# Nanobody edits against a Mucilaginibacter RelE/ParE family toxin

The target was a type II toxin-antitoxin system RelE/ParE family toxin from Mucilaginibacter sp.

Target sequence: MAGRVILSAKAYADIDRIVEFNNNRNKSDIYSKKFIKSLYQQLKILENHKTVGIKIVEENIYVFIWDQYYIFYNLTGHDNVEISSIYHQKENVSR

Starting nanobody (VHH), numbered sequentially along the chain: DVQLQASGGGSVQAGGSLRLSCVASQNLDDFYKMGWYRQVPGSQRERVALIYDRITSYAGSVEGRFTISRDNAKNSIYLQMNNLKPEDSAVYYCRARSTGDYWGQGTQVTVSS

In silico complex, binder last:
């Protein structure tokens, strides 16, 4: 049985942050709806191609880049992909 | 003007199942996020399950037991609640987000041991 894509609590918070930023900037949720649809397509890619991202060896984490976004993930269990965080390229990725 | 109508609550023994429904007065594609929250007296509403188009999210306490779904033809979202526990007893509210923030009336869920 193929593993699943699992979003962490942080990944859900990151989705909300990105959506809120776009909604406030655009005074509209049209872009946010497109973002969510595109994100779903990327999660399906990761589900089917778990090592397509670039591996950051020191941190045992992968980064998948699409459009202006980074998806950070690791492989957990036998076949699961866990999404740890999602950032826009212009966001501060530091803690 | 957006209206949300929640239904499907009731009383059930622990281990039982319930299915909540929330009917919106307009097409679900108008909202980027919908979901279910719950509240016990004296506490803040807590997130139970959200749906961003086709991406779903669950609180840890309900993951594996609850399933959110949507049916655009019926302008409805659902919460299937399996293996219910007394701790799941609460008033359940549906919510829809666009640039506005809309809440339904609550529906009571009571789980007895």
């Amino acid at each position: 049985m193929a593993g699943r894509v699992i979003l962490s609590a942080k990944a859900y918070a990151d989705i909300d942050r990105i959506v809120e930023f776009n909604n406030n900037r655009n005074k509209s949720d049209i872009y946010s709806k497109k973002f969510i649809k595109s994100l779903y397509q990327q999660l399906k890619i990761l589900e089917n191609h778990k090592t397509v991202g670039i591996k950051i060896v020191e941190e045992n984490i992968y980064v998948f880049i699409w459009d202006q976004y980074y998806i950070f993930y690791n492989l957990t269990g036998h076949d699961n992909v866990e999404i740890s965080s999602i950032y826009h390229q212009k966001e501060n990725v530091s803690r | 003007d957006v209206q949300l109508q929640a239904s499907g609550g009731g009383s059930v023994q622990a281990g039982g199942s319930l299915r909540l429904s929330c009917v919106a007065s307009q097409n679900l594609d108008d909202f980027y996020k919908m979901g279910w929250y719950r509240q016990v007296p004296g506490s803040q509403r807590e997130r139970v399950a959200l749906i961003y188009d086709r991406i779903t999210s669950y609180a840890g306490s309900v993951e594996g037991r609850f399933t959110i779904s949507r049916d655009n033809a019926k302008n409805s979202i659902y919460l299937q609640m399996n293996n219910l526990k007394p701790e799941d007893s609460a008033v359940y509210y549906c919510r829809a987000r666009s640039t506005g923030d809309y809440w339904g009336q609550g529906t009571q869920v009571t789980v007895s041991s």

All structures and effects on binding came from computer predictions, and none was measured.

## Step 1: Y32F and I55L

Y32F removed the hydroxyl from the binder's CDR1 Tyr32, which lay against target Val19 and Ile36. I55L reshaped CDR2 Ile55, which touched target Leu7, Leu39, Tyr40 and Leu43.

With these edits, predicted binding weakened, and the starting design remained the incumbent. Phe32 kept the old contacts and added target Asn23 and Asp29, while Leu55 lost Leu7 and Leu43. The reduced hydrophobic coverage may have mattered, but either edit could have been responsible.

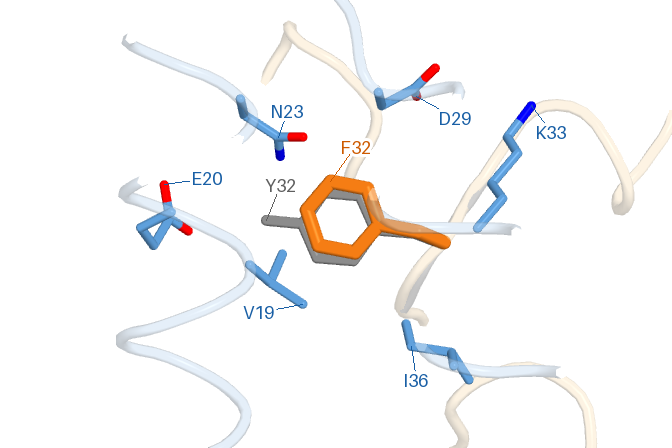
Y32F near target Val19, Asn23, Asp29 and Ile36, with the old side chain gray, the new one orange and target residues blue. Throughout, dashed lines are the polar contacts of just the one model drawn; only those that persist from model to model count as bonds in the text.

## Step 2: R54K and I55N

R54K exchanged CDR2 Arg54, which rested on target Tyr40, for another positive residue. I55N put an amide on the patch formed by target Leu7, Leu39, Tyr40 and Leu43.

The variant's predicted affinity fell far below the incumbent's, and it could not be placed reliably on the target. Burying a polar group among leucines was a plausible cost, though it was not tested alone.

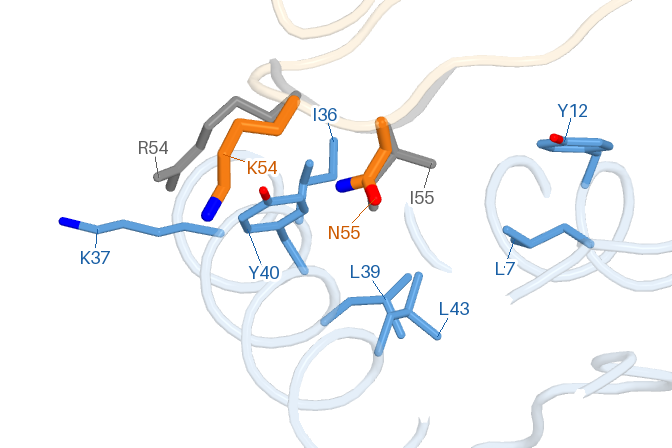
R54K and I55N laid onto the earlier pose, near target Leu7, Leu39, Tyr40 and Leu43.

## Step 3: Y52E

Y52E replaced CDR2 Tyr52, which packed against target Ile15, Asp16 and Ile36 and hydrogen-bonded to Asp16.

Where this edit was made, modelled affinity dropped steeply, and the binding geometry became uncertain. Glutamate probably failed to cover the two isoleucines as the ring had, and would have brought a like charge close to Asp16.

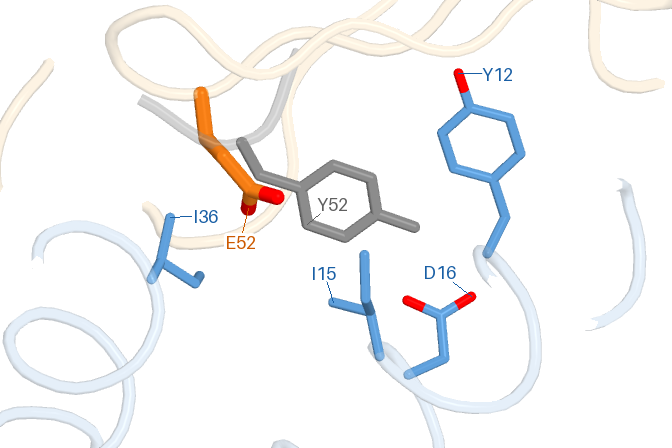
Y52E laid onto the earlier pose, near target Ile15, Asp16 and Ile36.

## Step 4: Y32V

Y32V put a short, branched side chain in place of the binder's ring on target Val19 and Ile36.

The effect on predicted binding was strongly negative, and no dependable complex emerged. Valine was hydrophobic too, but likely too small to span both target residues.

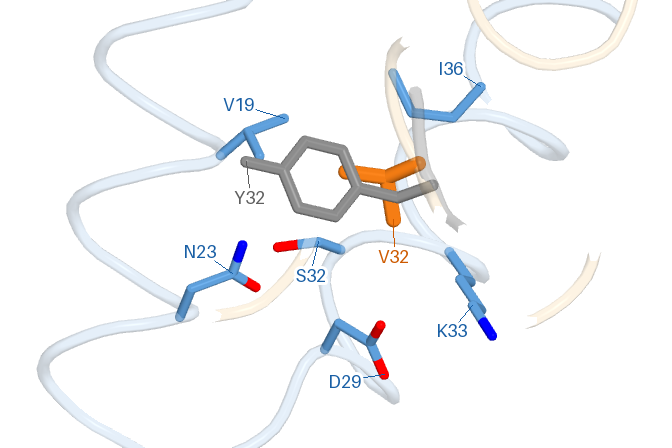
Y32V near target Val19, Asn23, Asp29 and Ile36.

## Step 5: F31D

F31D placed an acid at CDR1 Phe31, which only grazed target Lys33.

The binder bearing it was predicted to engage the target far less tightly than the incumbent, with no trustworthy pose. So faint a contact did not explain the loss. Phe31 may have supported the loop that presents Tyr32.

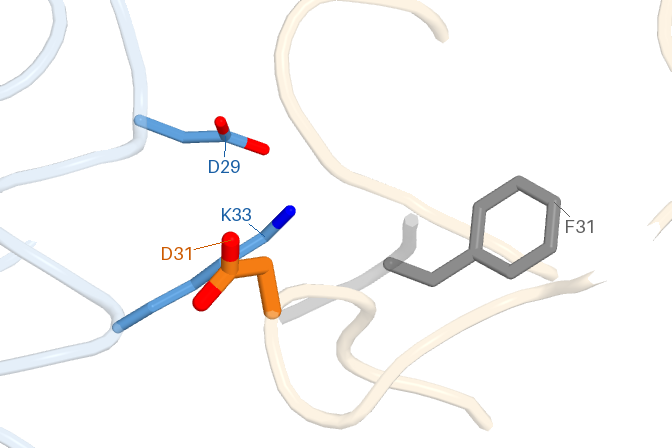
F31D laid onto the earlier pose, near target Asp29 and Lys33.

## Step 6: Y52R and R54Y

These edits swapped two CDR2 residues: Tyr52, on target Ile15, Asp16 and Ile36, and Arg54, on target Tyr40.

With the swap, predicted binding weakened sharply, and the arrangement of the chains was unresolved. Arginine could in principle have paired with Asp16, but probably made a poor cover for the isoleucines. The share due to R54Y was unknown.

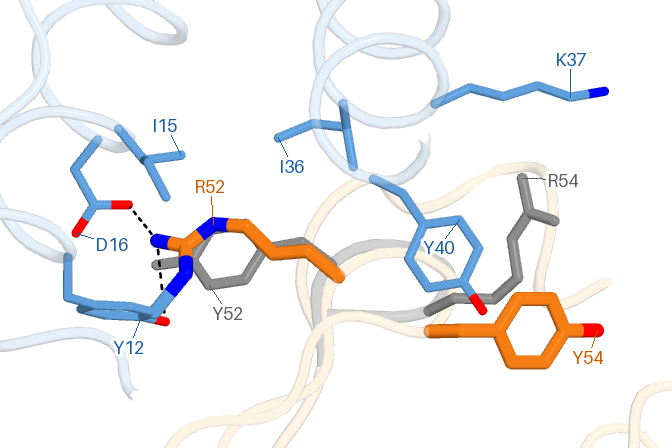
Y52R and R54Y near target Ile15, Asp16, Ile36 and Tyr40.

## Step 7: F31N and I55Q

Amides replaced the binder's Phe31, at the fringe of target Lys33, and Ile55, on the leucine-rich patch beside target Tyr40.

The variant's computed affinity decreased greatly relative to the incumbent, and its docking was unreliable. Both positions had already lost hydrophobic side chains in poorly performing variants, so either edit could have sufficed.

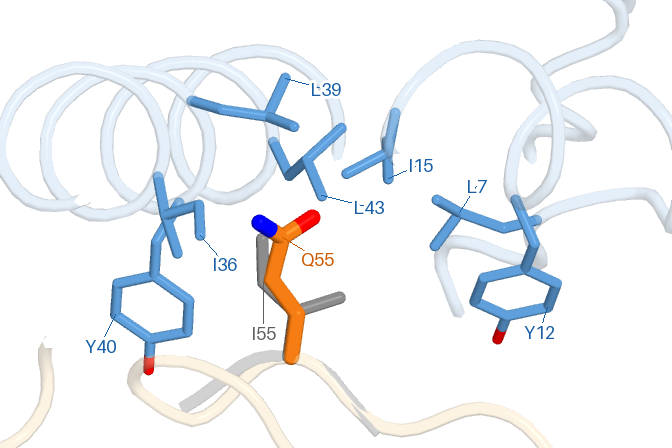
I55Q laid onto the earlier pose, near target Leu7, Leu39, Tyr40 and Leu43.

## Step 8: Y32G

Y32G removed the entire binder side chain that covered target Val19 and Ile36.

Where glycine stood in, predicted affinity plunged, and no convincing pose remained. The edit presumably left the hydrophobic surface bare, and may also have loosened CDR1.

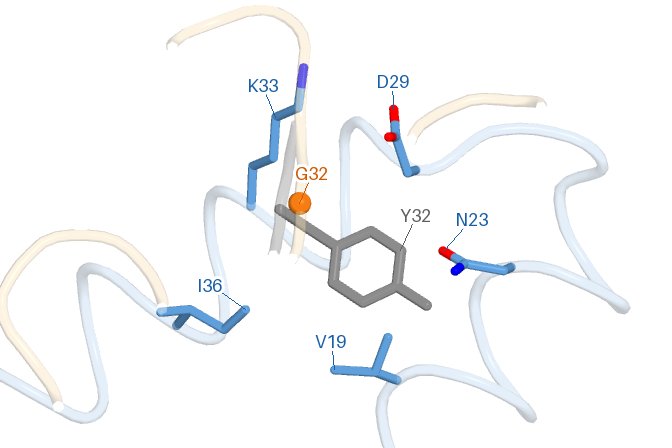
Y32G laid onto the earlier pose, near target Val19 and Ile36.

## Step 9: S98I

S98I enlarged CDR3 Ser98, which made only slight contact with target Asp29.

The effect on modelled binding was heavily negative, with the binder's position left in doubt. The old contact offered little explanation. A bulky, branched residue may have crowded the loop or sat poorly beside the acid.

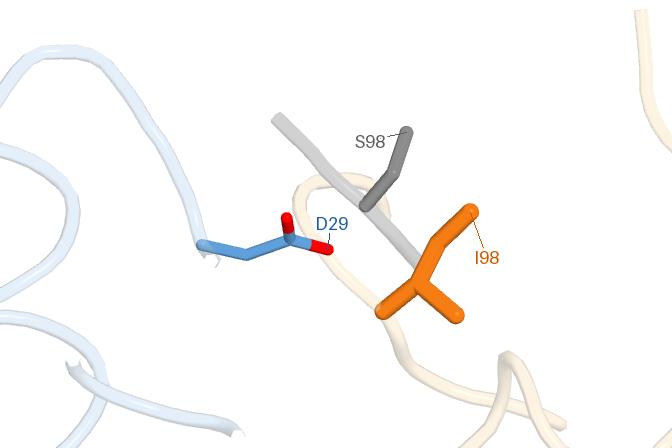
S98I near target Asp29.

## Step 10: Y32K and S98L

Y32K put a flexible, charged chain where the binder's ring met target Val19 and Ile36. S98L added bulk at the serine that brushed target Asp29.

This binder was expected to engage the target much less tightly than the incumbent, and it had no reliable placement. Losing the ring and enlarging position 98 had each been costly alone, so both may have contributed.

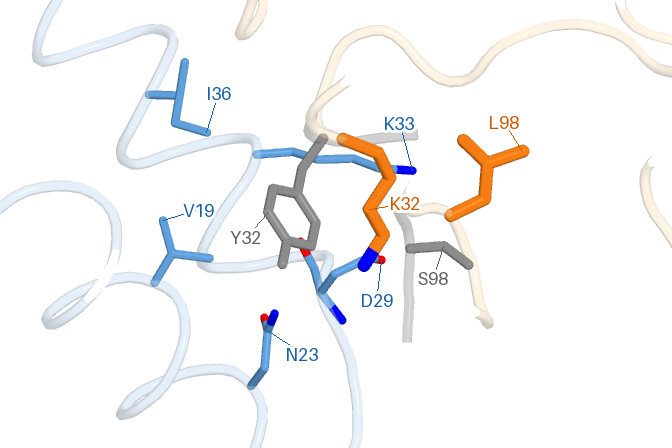
Y32K and S98L laid onto the earlier pose, near target Val19, Asp29 and Ile36.

## Step 11: D30E and Y52N

D30E lengthened CDR1 Asp30, whose hydrogen bond to target Lys33 involved the backbone. Y52N shortened the binder residue that met target Ile15, Asp16 and Ile36.

With both edits, predicted binding weakened greatly, and the complex could not be modelled with confidence. Y52N was the likelier cause, since asparagine lacks tyrosine's reach and flat surface, but D30E was not isolated.

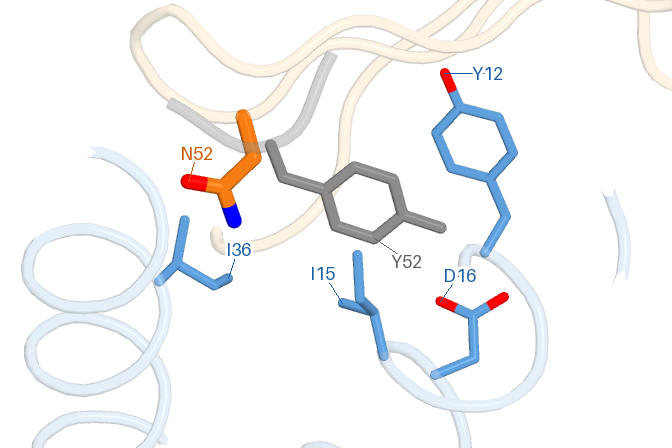
Y52N laid onto the earlier pose, near target Ile15, Asp16 and Ile36.

## Step 12: D29W and Y52T

D29W put a large ring at the binder's Asp29, which also had a backbone hydrogen bond with target Lys33. Y52T replaced the tyrosine on target Ile15, Asp16 and Ile36.

The variant's predicted affinity was far below the incumbent's, and its pose was unsettled. Threonine kept a hydroxyl, but probably held it too close to the backbone to reach Asp16. D29W may have added to the loss.

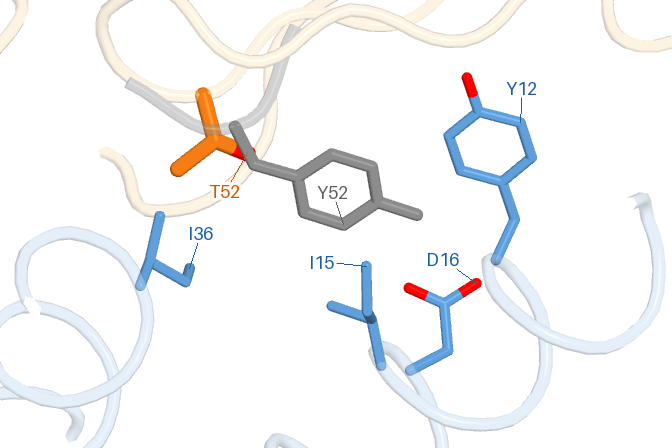
Y52T laid onto the earlier pose, near target Ile15, Asp16 and Ile36.

## Step 13: R54E

R54E reversed the charge of the CDR2 residue lying against target Tyr40.

Where this edit was made, predicted affinity was roughly preserved, and the starting design stayed the incumbent. Glu54 still rested on Tyr40, suggesting that the contact depended little on charge. In hindsight, this pointed toward I55N and Y52R as the main liabilities in steps 2 and 6.

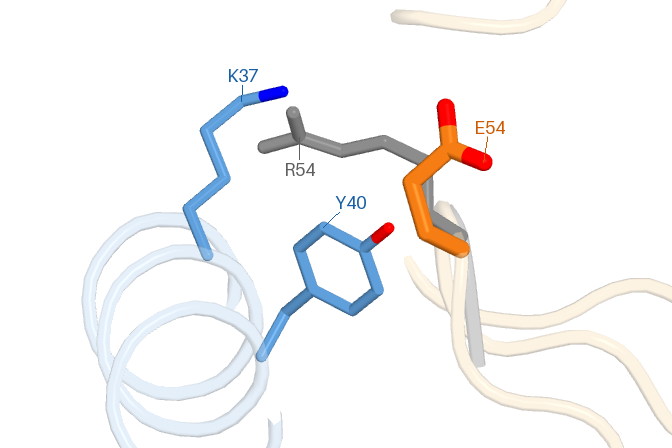
R54E near target Lys37 and Tyr40.

## Step 14: D53Y and I55L

D53Y put a ring at CDR2 Asp53, which only skimmed target Ile36 and Lys37. I55L again altered the residue on target Leu7, Leu39, Tyr40 and Leu43.

The effect on predicted binding was positive, and this variant became the incumbent. Tyr53 packed against target Lys37 and Tyr40, while Leu55 touched only Tyr40 and Leu43. The new ring plausibly helped by covering the lysine's hydrocarbon stem and the neighboring tyrosine, although neither edit was tested alone.

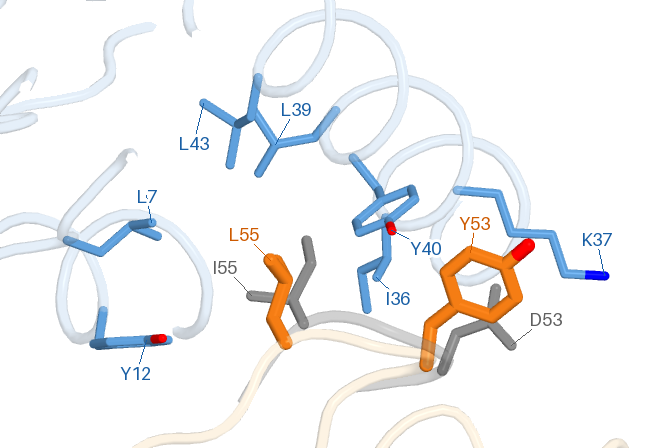
D53Y and I55L near target Lys37, Leu39, Tyr40 and Leu43.

## Step 15: Y32F and S98R

On the new incumbent, Y32F removed the hydroxyl from the ring on target Val19 and Ile36. S98R lengthened the serine that lightly touched target Asn23 and Asp29.

The binder bearing these edits was predicted to engage the target far less tightly than the incumbent, without a credible pose. Phe32 had been compatible with a defined pose in step 1, so suspicion fell on Arg98. Its size may have outweighed any attraction to Asp29.

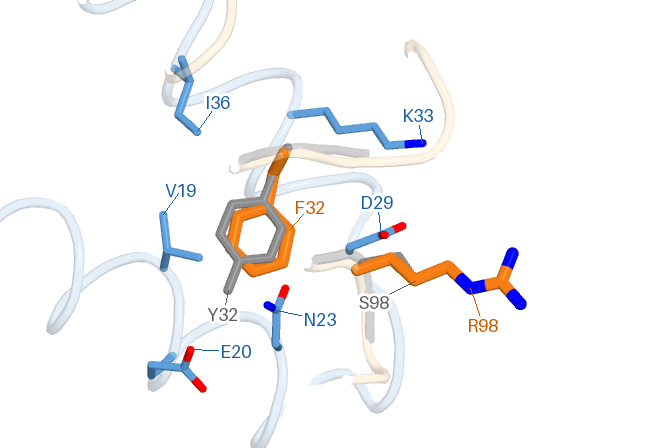
Y32F and S98R near target Val19, Asn23, Asp29 and Ile36.

## Step 16: S57G

S57G removed the side chain of CDR2 Ser57, which lay against target Tyr12.

With this edit, predicted binding weakened, and the incumbent was kept. Gly57 formed a backbone hydrogen bond with Tyr12, and the binder's Leu55 gained target Leu7 and Leu39, but its Tyr52 no longer packed against target Asp16. A more flexible loop may have shifted at the expense of that central contact.

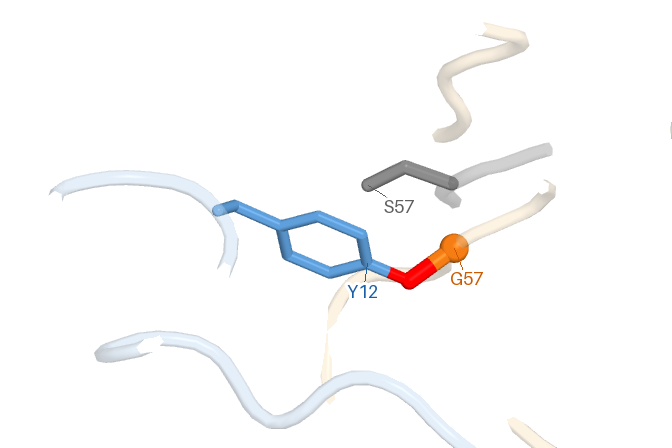
S57G near target Tyr12.

## Step 17: Y32P and T99V

Y32P replaced the binder's ring on target Val19 and Ile36 with proline. T99V exchanged a hydroxyl for a methyl at CDR3 Thr99, which touched target Ser28 and Asp29.

The variant's computed affinity fell far short of the incumbent's, and no clear binding mode emerged. Proline probably sacrificed the aromatic packing and constrained CDR1. The effect of T99V could not be separated.

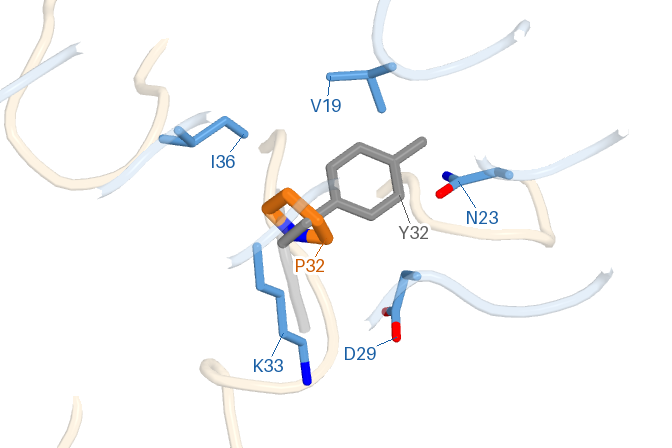
Y32P near target Val19, Asn23, Asp29 and Ile36.

## Step 18: Y32W

Y32W put a two-ring side chain in place of the binder's tyrosine on target Val19 and Ile36.

Where this edit was made, predicted affinity climbed, and the variant became the incumbent. Trp32 kept both contacts and also reached target Asp16 and Asp29. Its broader face likely covered the site more fully, consistent with the losses seen for valine and glycine.

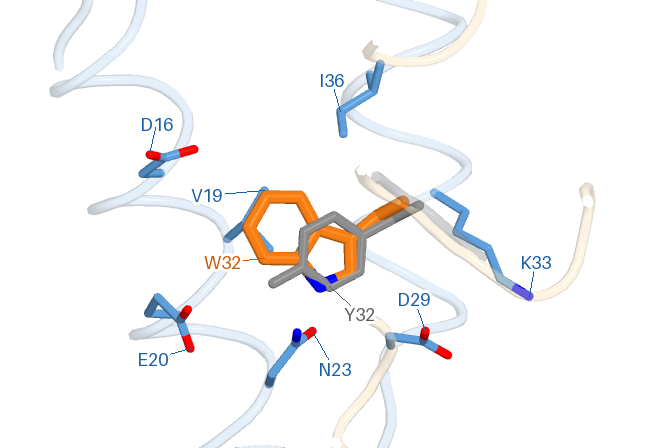
Y32W near target Asp16, Val19, Asp29 and Ile36.

## The final design: Y32W, D53Y and I55L

The best design carried the edits from steps 14 and 18. It was predicted to bind far better than the starting nanobody, with a confidently modelled interface.

Final sequence: DVQLQASGGGSVQAGGSLRLSCVASQNLDDFWKMGWYRQVPGSQRERVALIYYRLTSYAGSVEGRFTISRDNAKNSIYLQMNNLKPEDSAVYYCRARSTGDYWGQGTQVTVSS

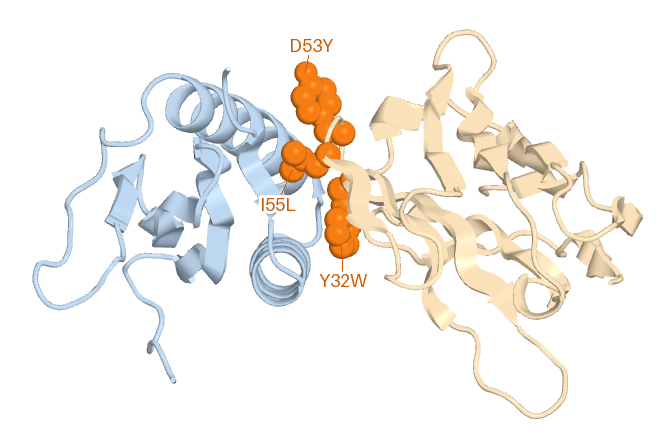
The whole final complex, with the target pale blue, the binder pale orange and side chains that differ from the start as orange spheres.

## What the predictions favored

The predictions favored aromatic side chains laid across a mostly helical target surface. Binder position 32 did best with tryptophan over target Val19 and Ile36. Position 52 called for tyrosine, which packed against target Tyr12, Ile15, Asp16 and Ile36 while hydrogen-bonding to Asp16. Tyr53 and a hydrophobic residue at 55, favored as a pair, extended the coverage to target Lys37, Tyr40 and Leu43. Position 54 tolerated either charge.

Polar contacts surrounded this core in the final model, though most were never probed alone. The binder's Lys33 and Arg97 formed salt bridges with target Asp16 and Glu20, respectively. Its Asp29 and Thr56 had backbone hydrogen bonds with target Lys33 and Tyr12, and its Thr99 touched target Ser28 and Asp29.

The predictions argued against non-aromatic residues at binder positions 32 and 52, glycine at 57 and, on evidence from paired edits only, amides at 55. They also favored keeping Phe31 and the small Ser98: both scarcely touched the target, yet every variant that replaced either was predicted to bind far worse.